User: An arginine sits in a loop just past a helix on my target, a putative polyketide cyclase from Streptomyces. I have a 77-residue minibinder to go with it.

Target: MYQNLIVARMDPAEADSVAKIFAESDASDLPHRIGVSRRTLWRFHDLYFHLVEGEEDITPNLYRARSHPLYEDIHVKLARHIRPYDPAWSEPKDAMASPFYTWENRR

Starting binder: NKEDFSGLSKEERRKRYIKILKDELKKLIKHIIEIIKEIIQNKENGASEEEIEELIKELKLYIKTFKNVVELLKEAQ

Predicted complex (target, then binder):
Amino acid sequence: MYQNLIVARMDPAEADSVAKIFAESDASDLPHRIGVSRRTLWRFHDLYFHLVEGEEDITPNLYRARSHPLYEDIHVKLARHIRPYDPAWSEPKDAMASPFYTWENRR
Amino acid sequence: NKEDFSGLSKEERRKRYIKILKDELKKLIKHIIEIIKEIIQNKENGASEEEIEELIKELKLYIKTFKNVVELLKEAQ
């Protein structure tokens, strides 16, 4: 299971609006196109954490999906609520956290 | 500190959002034009009815998204 953790800024009061936006998009074909198996959203103060899990690294499919109308639809809807953590942000990878430790209990 | 939530004022957030919407409209128009050209070219090249219908479905999704972004832009302005 591959994981991508996206970090950004969000007013915590807007979490329900963001959840509704994702619920609508997740009912479409978009998660299949990107290869999303699981999506989890967390808030903490003004921080937004978005964990995406898939059978493979979703990054190549995410970049291909950027021109798809389903992606553009959710992108503009989220842009009212989610802002880059770093103002220098220019592309999806700029918001992705780097893992630096992993442990698995195989039993 | 509520001003530091985004580092931007309400007016600056609105202007940034409008810019995002305008940029998305430009991309959508480009994609719509490209799909229309693809449909025309595929018809001239003898593509199947099924291949053309898939392109038309995609065009309809772009048009729907374009209309949605136009409405968001009107609301934000």
């Amino acid at each position: 299971m591959y994981q991508n953790l996206i970090v950004a800024r969000m007013d915590p009061a807007e979490a329900d609006s963001v959840a509704k936006i994702f619920a609508e998009s997740d009912a479409s074909d978009l998660p299949h196109r990107i290869g999303v198996s699981r999506r989890t959203l967390w808030r903490f103060h003004d921080l937004y954490f978005h964990l995406v899990e898939g059978e493979e690294d979703i990054t190549p499919n995410l970049y291909r999906a950027r021109s798809h109308p389903l992606y553009e639809d959710i992108h503009v809807k989220l842009a009212r609520h989610i802002r880059p953590y770093d103002p220098a942000w220019s592309e999806p990878k700029d918001a992705m956290a780097s893992p630096f430790y992993t442990w698995e209990n195989r039993r | 500190n509520k001003e530091d939530f985004s580092g931007l004022s309400k007016e600056e957030r609105r202007k940034r959002y409008i810019k995002i919407l305008k940029d998305e409209l430009k991309k959508l128009i480009k994609h719509i034009i490209e799909i229309i050209k693809e449909i025309i070219q595929n018809k001239e090249n003898g593509a199947s009815e099924e291949e053309i219908e898939e392109l038309i479905k995609e065009l309809k999704l772009y048009i729907k998204t374009f209309k949605n972004v136009v409405e968001l832009l009107k609301e934000a302005q």

Reply: That arginine is R83. Every structure here, and every gain, loss or tie, is a computational estimate rather than a measurement. The starting binder, our initial baseline, has no reliably predicted placement on the target.

User: Is this binder improved by K27H, in its first helix?

Reply: It appears not; predicted binding worsens. The mutant also lacks a dependable pose, so contacts cannot explain the drop.

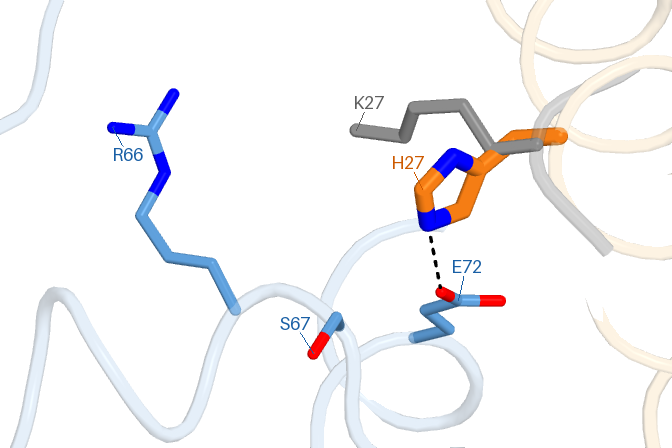
K27H near target R66, S67 and E72, with the old side chain gray, the new one orange and target residues blue. Each close-up shows one of several predicted models, with close polar atoms joined by dashes; only those that persist from model to model count as bonds in the text.

User: Evaluate the effect of R16Y, in the same helix, on affinity.

Reply: No discernible effect is predicted. The tyrosine rests against target P84, apparently to little benefit.

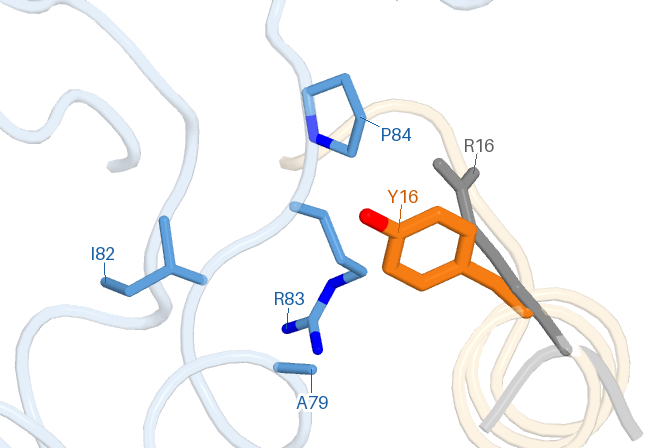
R16Y with target A79, I82, R83 and P84.

User: Is the loop mutant L8W stronger or weaker than the baseline?

Reply: Neither; it is modelled as about on par. The tryptophan lies against target R83, but the original sequence stays our baseline.

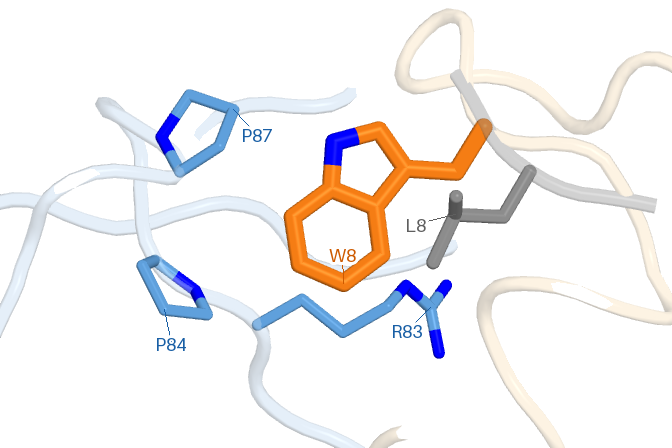
L8W with target R83, P84 and P87.

User: After R13D, in the first helix, does the binder attach better?

Reply: Yes, it is predicted to. D13 forms a salt bridge with target R83. Reversing the charge probably lets this helix settle beside an arginine it would otherwise repel. This mutant becomes the baseline.

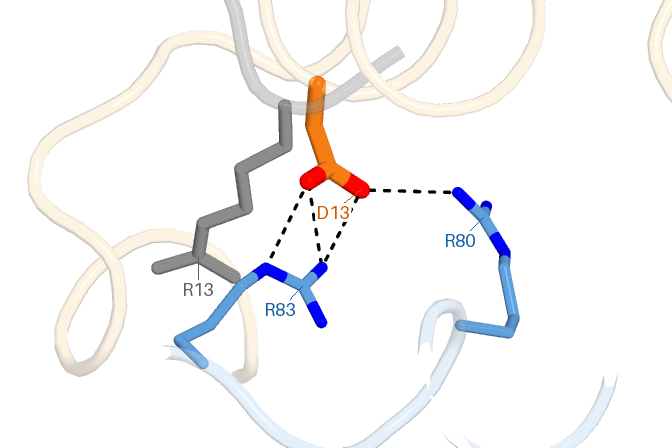
R13D with target R80 and R83.

User: Loop residue S6 has no lasting contact. On the first helix, I20 touches target A79, while E24 meets H75 and V76, near the like-charged E72. Does S6F/I20F/E24R improve the binder?

Reply: Computationally, it appears so. F6 leans on target R83, F20 covers H75, V76 and A79, and R24 touches V76 and forms a salt bridge with E72. Broader packing and a repulsion turned attraction could both help, though their shares cannot be separated. All three are carried forward.

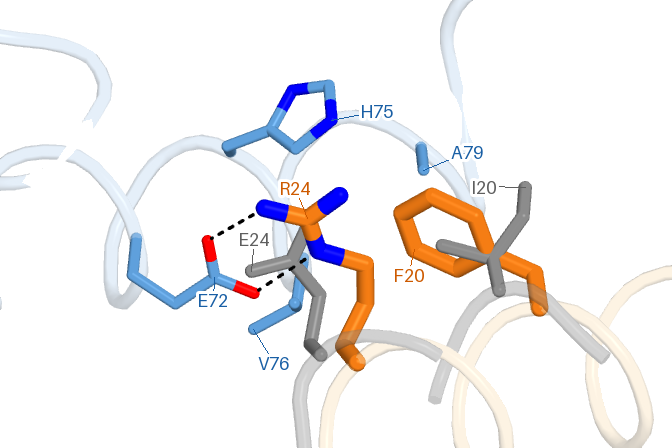
E24R and I20F with target E72, H75, V76 and A79.

User: L8 has no steady hold on the target. What does L8N do to affinity?

Reply: Nothing discernible in the prediction. Asparagine finds no regular partner either, so the baseline keeps leucine.

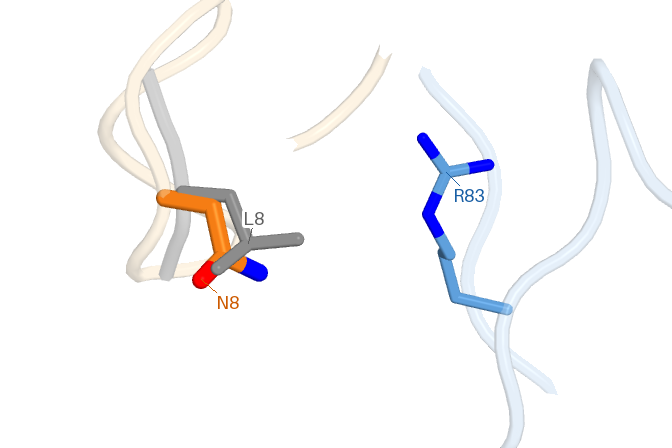
L8N beside target R83.

User: Y17, on the first helix, hydrogen-bonds to the backbone of target V76 and packs against A79 and R80. Is Y17F stronger or weaker?

Reply: Weaker, as modelled. Phenylalanine retains only the R80 contact. Binder R16 also loses a hydrogen bond to the target's A79 backbone, and binder L21 leaves V76. The tyrosine hydroxyl probably helps hold the helix in position, and it stays.

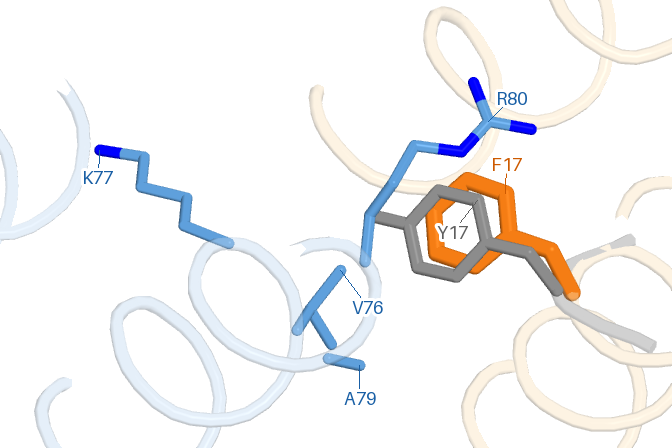
Y17F with target V76, K77, A79 and R80.

User: Y62, on the second helix, hydrogen-bonds to the backbone of target S67 and touches P69. Does the binder attach better after Y62W?

Reply: Yes, the prediction is that it does. Tryptophan spreads over target S67, H68, P69 and E72. Its larger ring seems to outweigh losing both the hydrogen bond and binder L21's contact with V76. W62 joins the baseline.

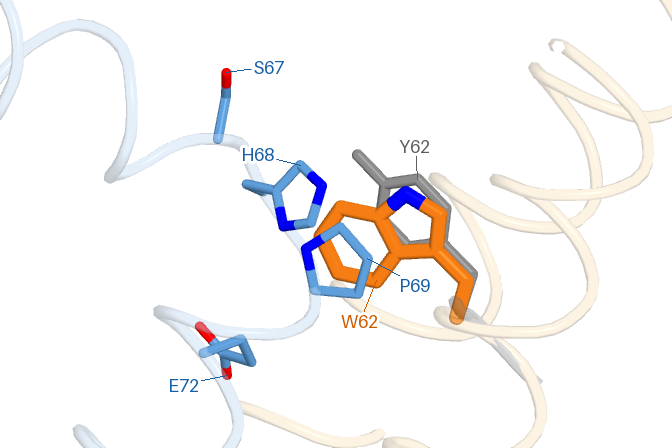
Y62W with target S67, H68, P69 and E72.

User: F6 now sits against target R9, M10 and R83. Is F6L an improvement?

Reply: It appears not; predicted binding hardly changes. Leucine keeps only R83, but neighboring binder F5 picks up R9 and R83, which may compensate. F6 remains.

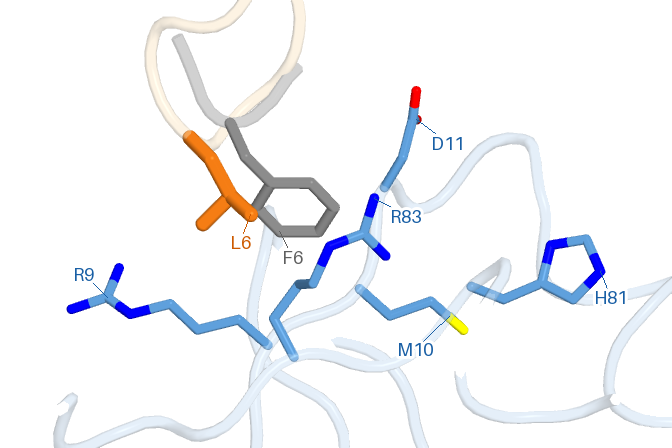
F6L with target R9, M10, D11, H81 and R83.

User: T65, on the second helix, hydrogen-bonds to the backbone of target P69 and contacts E72 and D73. How does T65V affect affinity?

Reply: Computed affinity increases. Valine has nearly the same shape, with a methyl in place of the hydroxyl, and packs against target P69, E72 and D73. Nonpolar fit seems to matter more here than the hydrogen bond. The baseline takes V65.

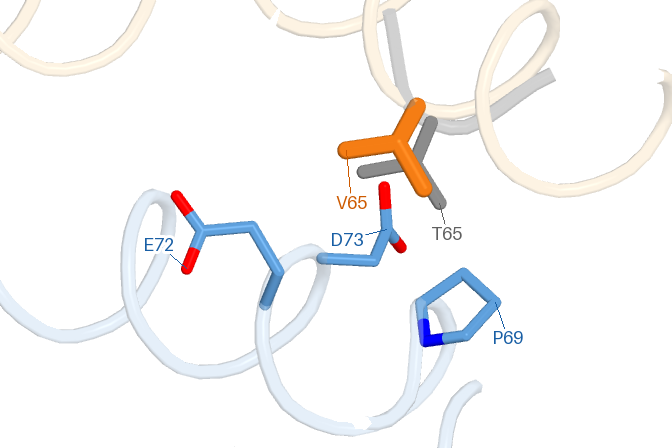
T65V with target P69, E72 and D73.

User: With valine packed against those residues, is V65N stronger or weaker?

Reply: Much weaker, in the prediction. Asparagine restores the hydrogen bond to target P69 and touches P69 and D73, but loses E72. Both polar residues trail valine, suggesting that this spot prefers a compact hydrophobic group. V65 stays.

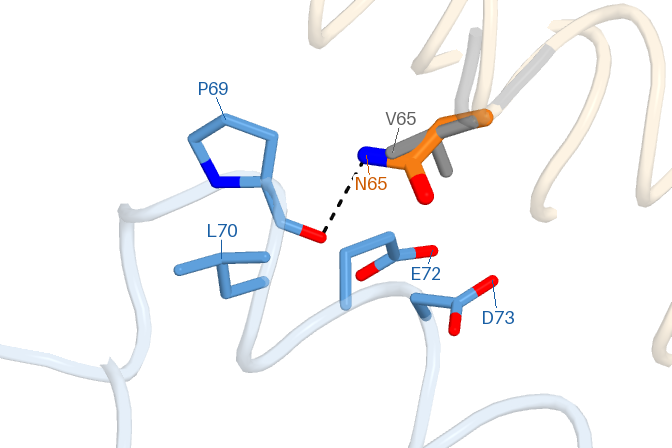
V65N with target P69, L70, E72 and D73.

User: On the first helix, R16 lies against target R83 despite their like charges, Y17 engages V76, A79 and R80, and H31 has no steady partner. Does R16Y/Y17N/H31M attach better?

Reply: No, it is predicted to attach far less well. The pose shifts, with Y16 on target R83, N17 only grazing R80 and M31 still unengaged. Losing Y17's ring and hydrogen bond is a plausible cause, but this mutant cannot isolate it.

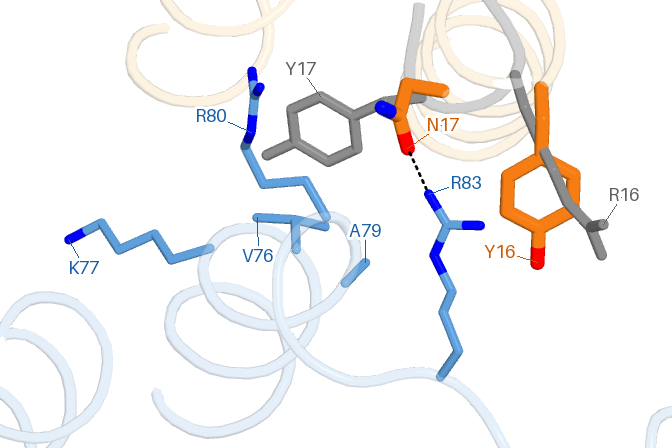
Y17N and R16Y with target V76, K77, A79, R80 and R83.

User: Is the current baseline improved by R16Y alone, replacing that arginine against target R83?

Reply: It appears not; modelled binding worsens. Tyrosine merely brushes R83, so the lost packing may cost more than removing the repulsion gains. The same substitution is neutral in the starting binder, which has no settled interface to disturb.

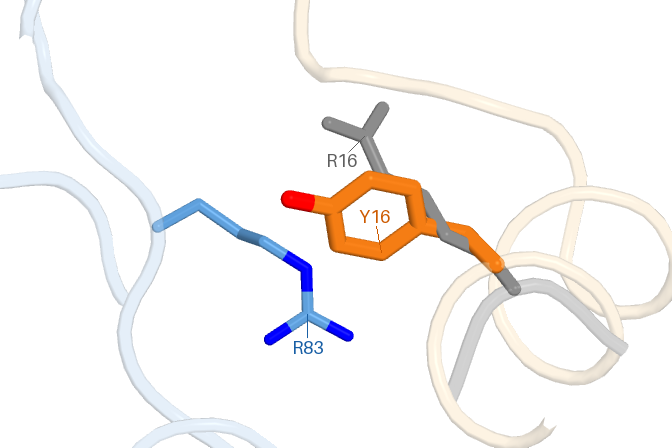
R16Y beside target R83.

User: Evaluate L8M/R16Y/Y17N. L8 is unengaged, R16 touches target R83, and Y17 holds V76, A79 and R80.

Reply: Predicted affinity decreases. M8 skims target R83 and Y16 packs against it, while N17 touches R80 and hydrogen-bonds to R83. These contacts apparently do not replace the grip on V76 and A79, though no single substitution can be blamed.

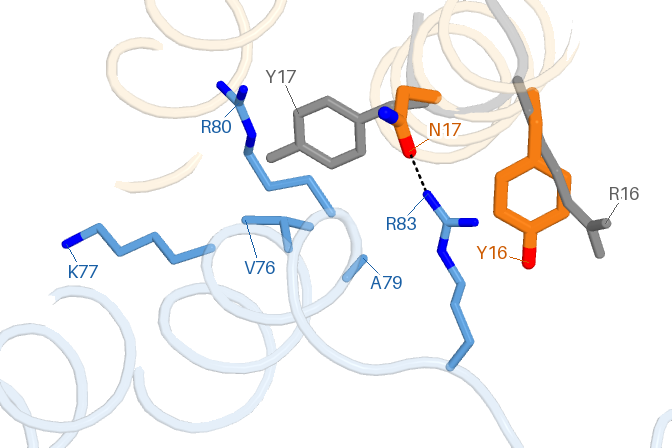
Y17N and R16Y alongside target V76, K77, A79, R80 and R83.

User: On the binder's second helix, L72 grazes target V76 and K77, and A76 has no stable contact. With R16 still against target R83, is R16Y/L72K/A76V stronger or weaker?

Reply: Far weaker, as computed. Binder Y16 and V76 have no lasting partners, K72 only brushes target K77, and F6 comes off R83. Reduced packing around R83 and a lysine placed near another lysine could each contribute.

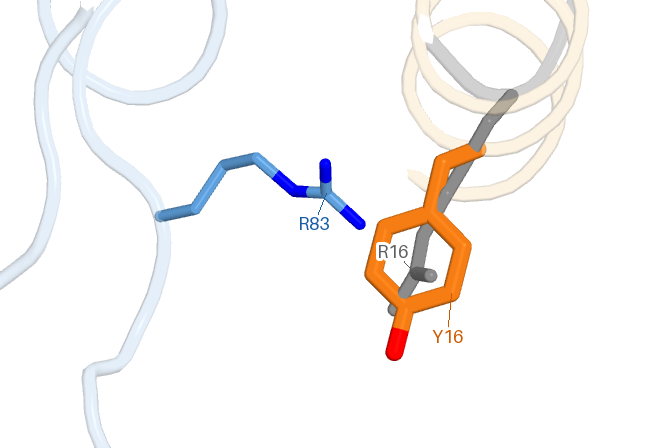
R16Y near target R83.

User: In the binder's loop, F5 touches target D46, and F6 touches R9 and R83. F20 covers target V76 and A79. Does F5N/F6S/F20W attach better?

Reply: No, it is expected to attach less well. N5 and S6 make no steady contacts. W20 adds target H75, but binder R24 leaves V76 and R16 moves away from R83. Stripping the loop of its aromatic rings may be the cost, though the tryptophan's own effect is unknown.

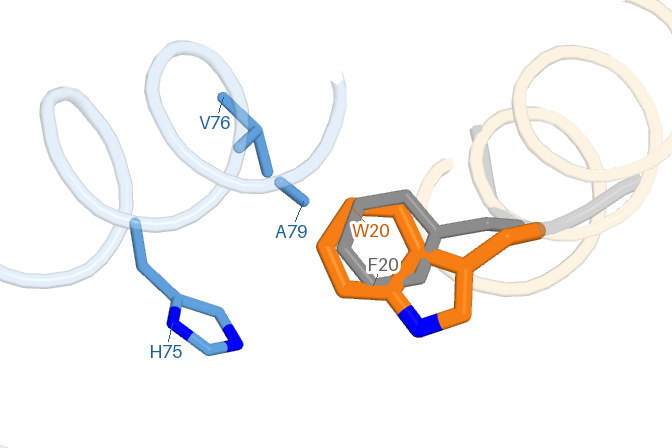
F20W with target H75, V76 and A79.

User: Which design comes out best, and what does this target want?

Reply: The best carries S6F/R13D/I20F/E24R/Y62W/T65V. It is predicted to bind far better than the start, with a confidently modelled interface.

Its sequence: NKEDFFGLSKEEDRKRYIKFLKDRLKKLIKHIIEIIKEIIQNKENGASEEEIEELIKELKLWIKVFKNVVELLKEAQ

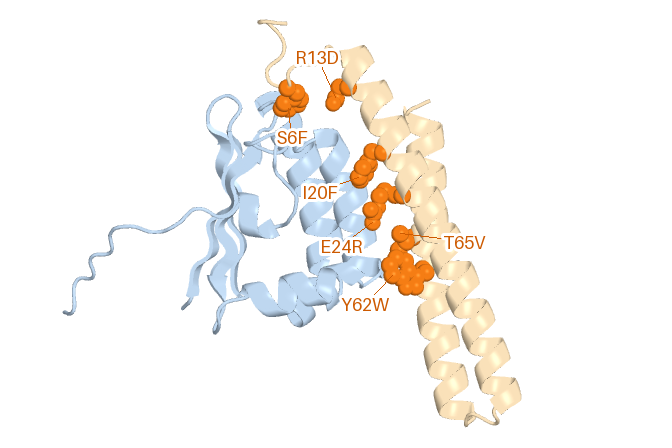
The final complex, with the target pale blue, the binder pale orange and side chains that differ from the start as orange spheres.

The predictions favor complementary charges flanking a largely hydrophobic contact along the target's helix. Binder D13 pairs with target R80 and R83, and R24 with E72. Between them, position 17 does best as tyrosine, its hydroxyl reaching the target's V76 backbone, while F20 covers V76 and A79.

On the binder's second helix, they favor a broad aromatic at 62 and a compact nonpolar residue at 65, both over target P69. Binder L61, N68 and V69, none tested individually, contact target P69, D73 and V76 respectively. In the binder's loop, F5 and F6 reach target D46, R9 and R83; leucine is tolerated at 6, and position 8 seems to matter little.

The predictions argue against removing Y17's hydroxyl, putting a polar residue at 65, or trading R16 for tyrosine once the interface has formed. Less certainly, they also disfavor making both 5 and 6 small and polar.